The target is ribonuclease VapC from Planctomycetota, a member of a family best known as the toxins of bacterial toxin-antitoxin systems.

Its sequence, which may cover just one domain, is: MIVVDASVAAKWLLPEAGEQEAQALLDSEERLAAPESIRIEVAGAVIKRYRSGKLEETDARSRCAFWQSLIDSRLQLFPVEALFDRAMALAFQLKHGLPDCLYLAAAGDIGAGLITADRTLFERGKAVHERITLLAGVDPH

The site is a helical surface with an adjoining loop, and the binder is a helical miniprotein of 65 residues.

The starting design is: MREELWRENREALKEFREALRELVAEGKIGRSGYYELYAEAIREARETGDLEEVVREYIRKIEEV

Folding the sequences together gives this model.
Amino acid sequence: MIVVDASVAAKWLLPEAGEQEAQALLDSEERLAAPESIRIEVAGAVIKRYRSGKLEETDARSRCAFWQSLIDSRLQLFPVEALFDRAMALAFQLKHGLPDCLYLAAAGDIGAGLITADRTLFERGKAVHERITLLAGVDPH
Amino acid sequence: MREELWRENREALKEFREALRELVAEGKIGRSGYYELYAEAIREARETGDLEEVVREYIRKIEEV
């Protein structure tokens, strides 16, 4: 089982650098897990692009529908309530944002690896989680 | 639980995504077509309760094009 964060999941429906690597993870035999907050984070990224004029409404709606279908068919979600206290402790320990620390808390609780496309989370998370991996292909250089 | 049933069908869903990506690569549908077809199949499967049957029907239709 592998925990993925919003930076990885967003690449499934908002293609950028690392799209092929994120797709390979989606198609792997690995069980994928995340905090339930990922639901809002990824949908929020689509809505932000709609609000800024980068996506038309019909396109943004189709991407949100796809995201909901992936949540329903591919991800195991964990309640934020069950992760909150450990995530808070990690946020103070690492001086890092609470939403990102939910991913570290989830990976720690279930004894899973964590894959992220966020270099800051990768670099800081190493201090508390051995099995943290930066998604390949996210640094074009 | 319904989420456990969906997990048991991961191989069928992977095949469906692969077929849709192939259509995108061939220029037969756009990325929005991929998103819409996948979401439609999942909605239909929730209504019928048989994910594998629905997905196989969609794959068969795709291969006829």
């Amino acid at each position: 089982m592998i925990v993925v964060d919003a930076s990885v999941a967003a690449k499934w429906l908002l293609p950028e650098a690392g799209e092929q690597e994120a797709q390979a993870l989606l198609d792997s035999e690995e069980r994928l897990a995340a905090p339930e907050s990922i639901r809002i984070e990824v949908a929020g990224a689509v809505i932000k692009r709609y609000r800024s004029g980068k996506l038309e409404e019909t396109d943004a709606r189709s991407r949100c529908a796809f995201w909901q279908s992936l949540i329903d068919s591919r991800l195991q979600l964990f309640p934020v309530e069950a992760l909150f206290d450990r995530a808070m402790a990690l946020a103070f320990q690492l001086k890092h944002g609470l939403p990102d620390c939910l991913y570290l808390a989830a990976a720690g609780d279930i004894g899973a690896g964590l894959i992220t496309a966020d270099r800051t989370l990768f670099e800081r998370g190493k201090a508390v989680h051995e099995r943290i991996t930066l998604l390949a292909g996210v640094d074009p250089h | 639980m319904r989420e456990e049933l969906w997990r048991e069908n991961r191989e069928a869903l992977k095949e469906f995504r692969e077929a849709l990506r192939e259509l995108v690569a061939e220029g037969k549908i756009g990325r929005s077509g991929y998103y819409e077809l996948y979401a439609e199949a999942i909605r239909e499967a929730r209504e019928t309760g048989d994910l594998e049957e629905v997905v196989r029907e969609y794959i068969r239709k795709i291969e006829e094009v």

One target helix presents the nonpolar A65, F66 and L70 among serines and charged residues, while the nearby stretch from L26 to R31 is rich in acidic side chains. Every structure and effect described here is predicted, and none is measured. Each mutant is compared with the parent sequence, the best design up to that point, and all changes are in the binder.

The first mutant combines S32A and Y38E in helix 2. S32 hydrogen-bonds to target D59, while Y38 lies against target F66, S69 and L70 and hydrogen-bonds to S73. Predicted affinity falls sharply, and no reliable binding pose emerges. Placing a charge on a nonpolar patch is a plausible cause, though the missing serine hydroxyl may also matter.

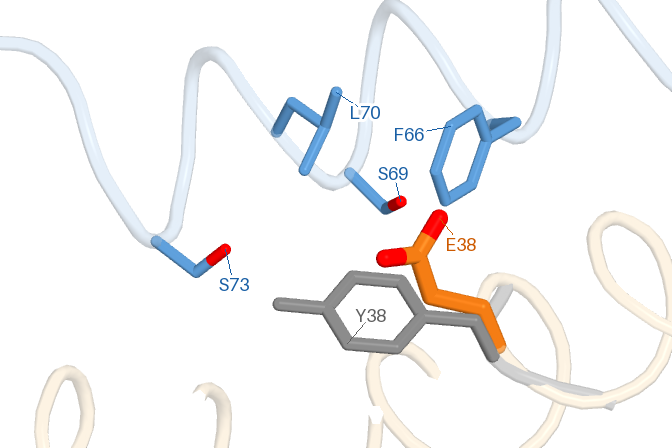
Y38E, laid onto the parent's pose, is shown with the old side chain in gray, the new one in orange and target F66, S69, L70 and S73 in blue. Throughout, dashed lines are the polar contacts of just the one model drawn; the text goes by what most predictions agree on, which may be fewer bonds.

The next mutant pairs L13M, at a helix 1 residue touching target S73, with S32T, at the hydrogen-bond partner of target D59. It is predicted to bind more weakly. Both changes are conservative, but the binder cannot be placed with confidence, so there are no contacts to explain the loss.

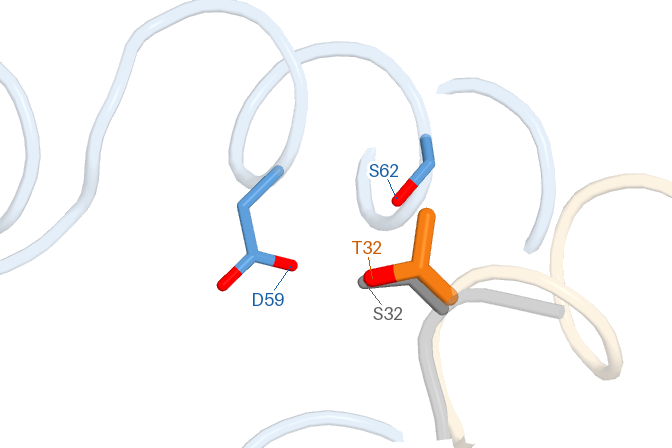
S32T is shown with target D59 and S62.

R21V and Y35D come together. R21 in helix 1 touches target Q23 and forms a salt bridge with D27, and Y35 in helix 2 rests against target L13, S62, R63 and F66. The predicted effect is strongly negative, and again the pose is uncertain. Valine cannot keep the salt bridge, and a short, charged aspartate probably replaces a broad ring poorly.

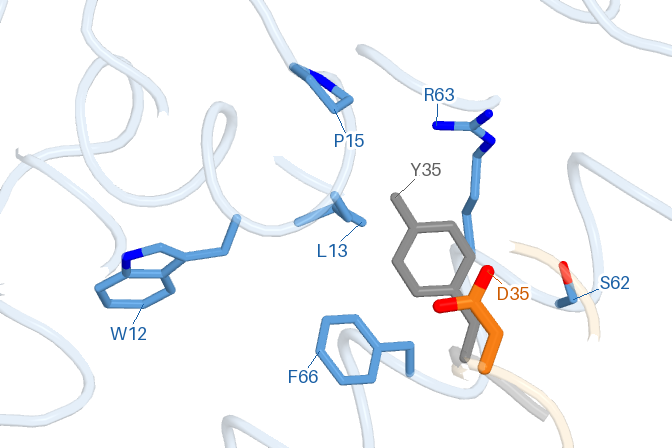
Y35D, laid onto the parent's pose, is shown with target W12, L13, P15, S62, R63 and F66.

R10V is a single change in helix 1, where the arginine lies against target R74. Predicted affinity rises greatly, and this mutant becomes the parent sequence. Valine keeps the contact with R74, probably offering it a nonpolar surface without a competing positive charge. Elsewhere, binder E3 gains a salt bridge to target R31, and binder Y35 a hydrogen bond to target R63, so the benefit may extend beyond the changed position.

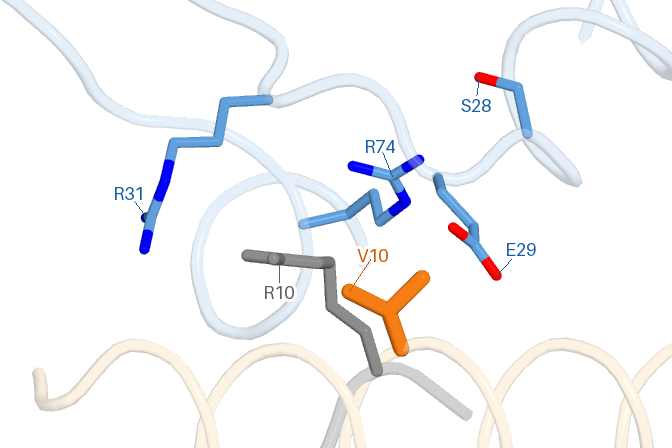
R10V is shown with target S28, E29, R31 and R74.

W6H and E36L alter both interface helices. W6 rests on the target loop at E29, E30 and R31, and E36 touches target S62. The mutant is predicted to bind more tightly, and both changes are carried forward. H6 hydrogen-bonds to the backbone of target E29 and still touches R31, while L36 stays against target S62. Histidine may suit the polar loop, and leucine may be easier to bury than glutamate, but their contributions cannot be separated. The gain comes even though binder R21 loses its contacts with target Q23 and D27.

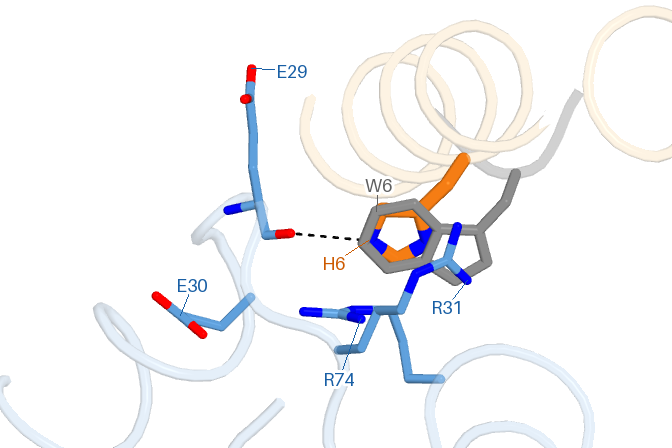
W6H is shown with target E29, E30, R31 and R74.

K14H and Y34L replace a helix 1 lysine touching target D27 and a helix 2 tyrosine touching target F66. Predicted affinity falls steeply. Both new residues keep those partners, so the contacts alone do not explain the result. Losing a positive charge near an aspartate, or a ring beside a phenylalanine, could be responsible.

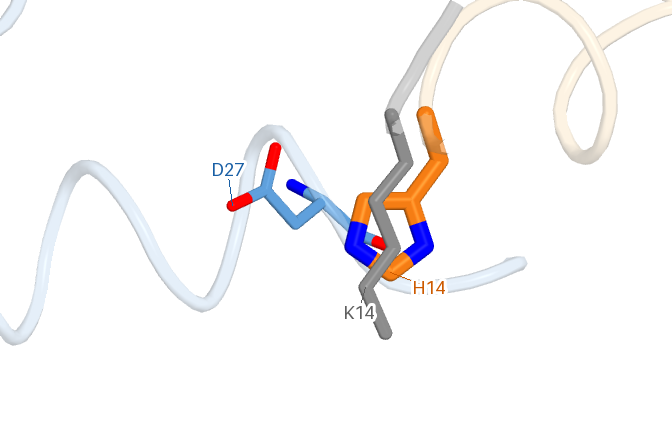
K14H is shown with target D27.

In helix 2, L36A shortens the leucine on target S62, and R46H replaces the arginine that forms a salt bridge with target D72. The predicted effect is negative. A36 has no lasting contact, and H46 touches D72 without the bridge, as expected of a mostly uncharged side chain. Either loss could outweigh the hydrogen bonds that return from binder S32 and Y38 to target D59 and S73.

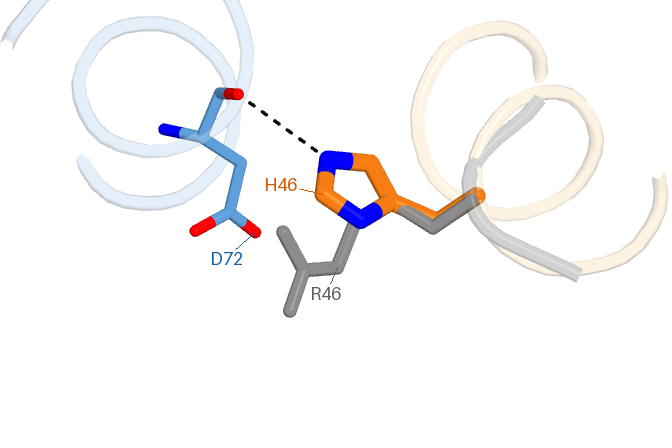
R46H is shown with target D72.

Another mutant carries S32K and Y35S. In the parent sequence, S32 now hydrogen-bonds to target S62, and Y35 covers target S62, R63 and F66. This pair is predicted to bind more weakly. K32 forms a salt bridge with target E56, hydrogen-bonds to T58 and touches D59, while S35 reaches target S62 and F66 but not R63. New polar contacts need not mean a better design, and here they may fail to repay the loss of the ring.

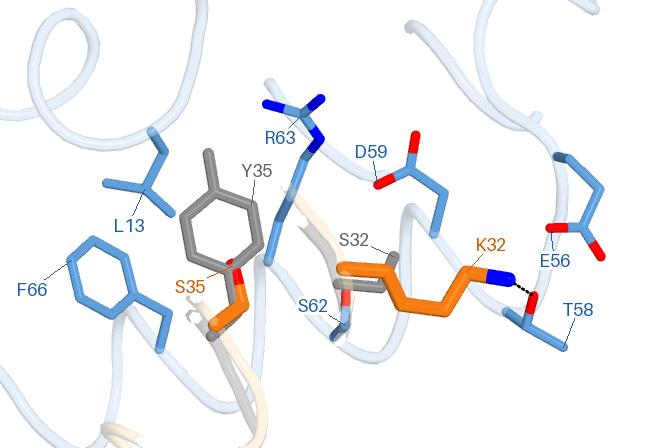
S32K and Y35S are shown with target L13, E56, T58, D59, S62, R63 and F66.

M1P and R2S sit at the binder's N-terminus, where M1 has no stable partner and R2 only grazes target R31. Predicted affinity rises, and both changes enter the parent sequence. The backbone of P1 hydrogen-bonds to target R31, while S2 remains at the fringe. Proline may steady the start of the helix, and removing the arginine may ease repulsion from target R31. Either or both could account for the gain.

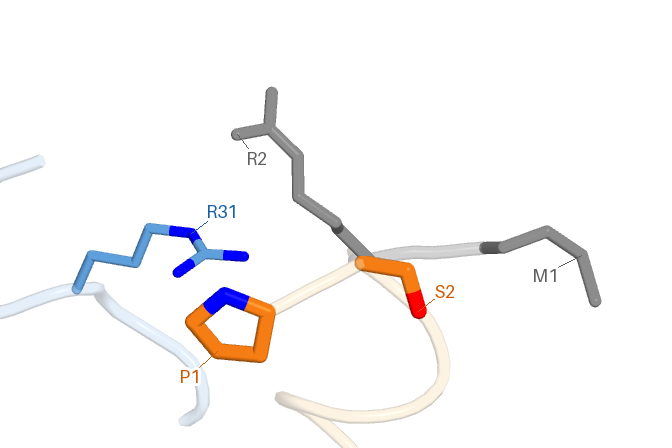
M1P and R2S are shown with target R31, with the old binder laid onto the new pose.

E3Y and Y38L change the helix 1 glutamate paired with target R31 and the tyrosine spanning target F66, S69 and L70. The mutant is predicted to bind far more weakly. The binder shifts, with Y3 meeting target S73 and L38 keeping only target F66, and binder P1 and H6 lose their hold on the target loop. The salt bridge, the large ring or both probably help to set the binder's position.

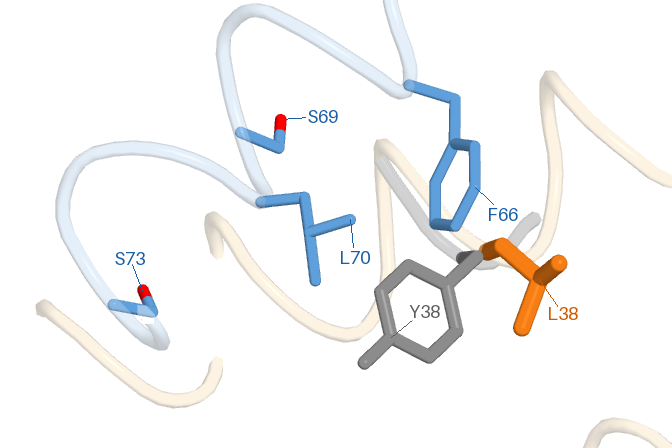
Y38L is shown with target F66, S69, L70 and S73.

L36D and A39G affect neighboring turns of helix 2, which touch target S62 and A65 respectively. There is a large fall in predicted affinity. D36 hardly reaches target S62, G39 only brushes target S69, and binder S32 loses its hydrogen bond to S62. Both changes remove nonpolar surface and introduce poor helix formers, so packing and helix stability may suffer together.

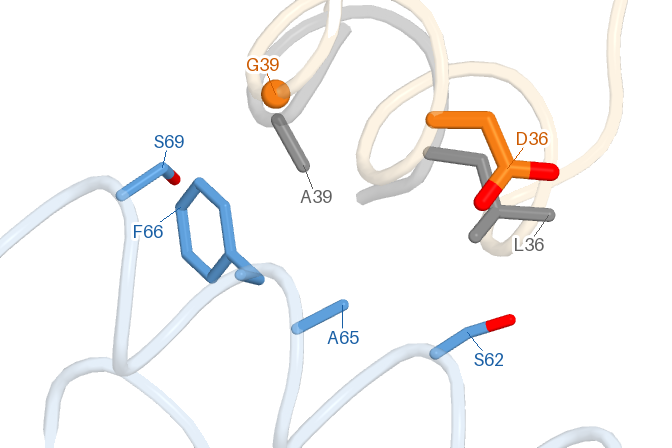
A39G and L36D are shown with target S62, A65, F66 and S69.

E11R changes a helix 1 residue with no regular partner, and R46K changes the arginine paired with target D72. Predicted affinity is about the same, and the parent sequence is retained. K46 preserves the salt bridge, which suggests that either positive side chain serves here. R11 adds a salt bridge to target E29 without evident net benefit, perhaps because water competes for such surface charges.

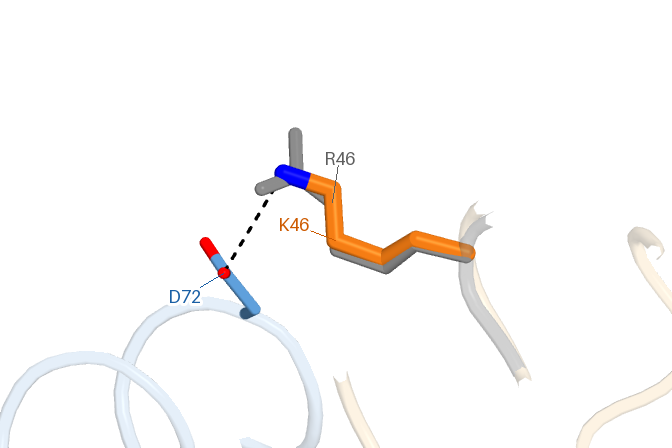
R46K is shown with target D72.

I42T alone replaces a helix 2 isoleucine lying against target S69 and S73. Predicted affinity falls. T42 keeps only S69, and binder L13 also loses touch with target S73. Although these target residues are serines, the larger nonpolar side chain seems to fill the space beside them better than a small polar one.

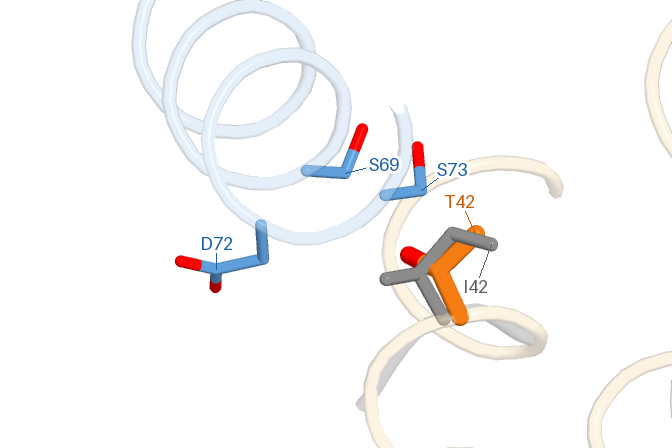
I42T is shown with target S69, D72 and S73.

Y35H is combined with R46K. Y35 lies on target S62, R63 and F66 and hydrogen-bonds to R63, while R46 pairs with target D72. The predicted effect is roughly neutral, and neither change is kept. H35 touches the same residues but hydrogen-bonds to S62 instead, and K46 holds the salt bridge. A flat ring may be what histidine supplies and aspartate and serine lack.

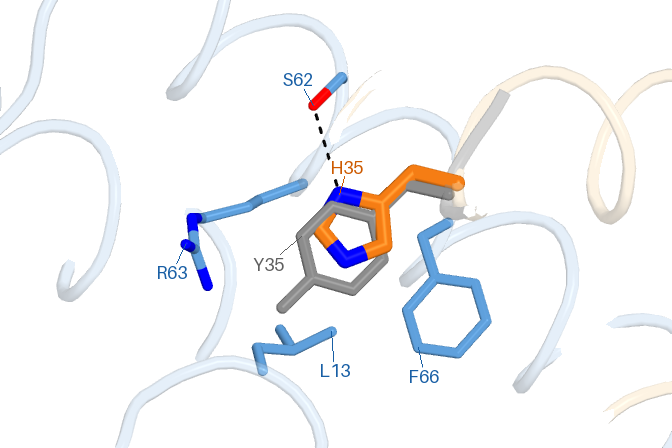
Y35H is shown with target L13, S62, R63 and F66.

Y35H next accompanies E18A, replacing the same tyrosine along with a helix 1 glutamate that has no persistent target contact. Predicted affinity is essentially unchanged, so the parent sequence stands. H35 repeats its contacts, and A18 finds no partner, consistent with a minor role for position 18.

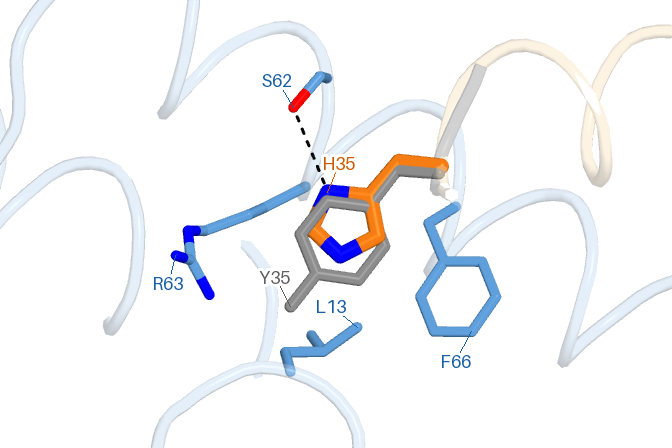
Y35H, from the mutant with E18A, is shown with target L13, S62, R63 and F66.

Y35H is also paired with E53L, in helix 3. Unlike Y35 on the target helix, E53 makes no steady contact. The mutant is predicted to bind about as tightly as the parent sequence and is not adopted. L53 stays out of the interface, and H35 again hydrogen-bonds to target S62. The agreement across different pairings suggests that histidine is an adequate substitute.

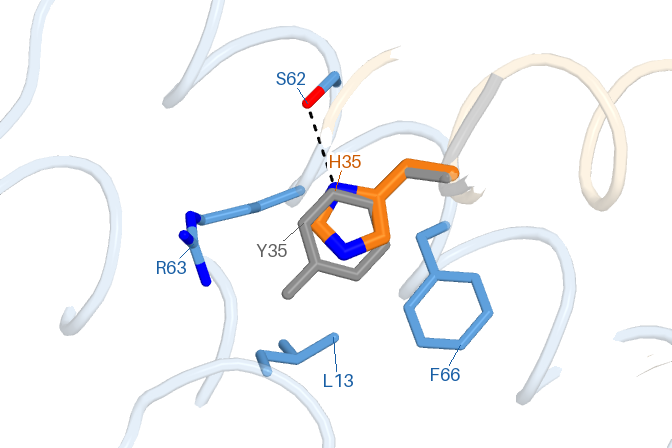
Y35H, from the mutant with E53L, is shown with target L13, S62, R63 and F66.

R31L changes the binder's own R31, a helix 2 residue in only glancing contact with target R63. Predicted affinity holds about level, and the change is not kept. Leucine is just as peripheral, and binder Y35 loses its hydrogen bond to R63. As with Y35H, that bond appears dispensable.

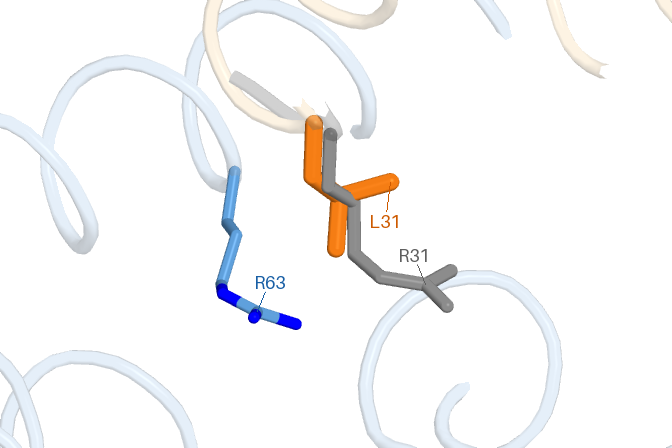
Binder R31L is shown with target R63.

The best design overall carries M1P, R2S, W6H, R10V and E36L. It is predicted to bind far more tightly than the starting design, with a confidently modelled interface.

Its sequence is: PSEELHRENVEALKEFREALRELVAEGKIGRSGYYLLYAEAIREARETGDLEEVVREYIRKIEEV

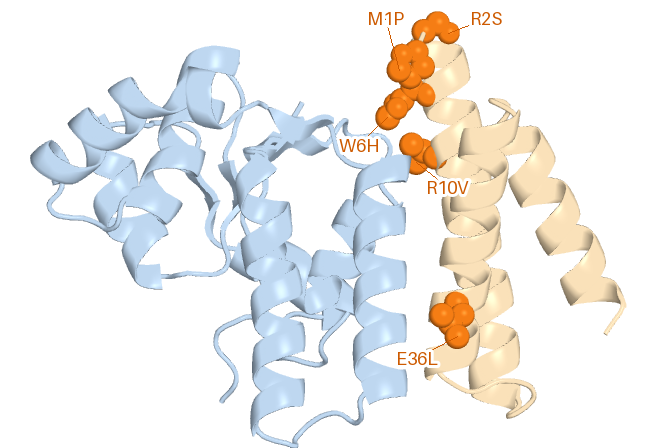
The whole final complex is shown with the target in pale blue, the binder in pale orange and the side chains that differ from the start as orange spheres.

The predictions favor a binder whose first helix follows the target loop without crowding its arginines with positive charge. The clearest preference is valine over arginine at binder position 10, against target R74. Binder P1, E3 and H6 engage the loop around target R31, though each is tested only alongside another change. Binder K14 and R17 lie against target D27 in the final model, and R17 is never varied.

On helix 2, the predictions favor a bulky nonpolar residue such as isoleucine at 42. Paired changes also point to aromatic rings at 34, 35 and 38 around target F66, with tyrosine or histidine at 35. They likewise support serine at 32, leucine at 36, alanine at 39, and arginine or lysine at 46 opposite target D72. They argue against acidic residues at 35, 36 and 38, glycine at 39, and trimming the central side chains until they lose their partners. Extra salt bridges at the edge show no sign of making up for lost packing at the center.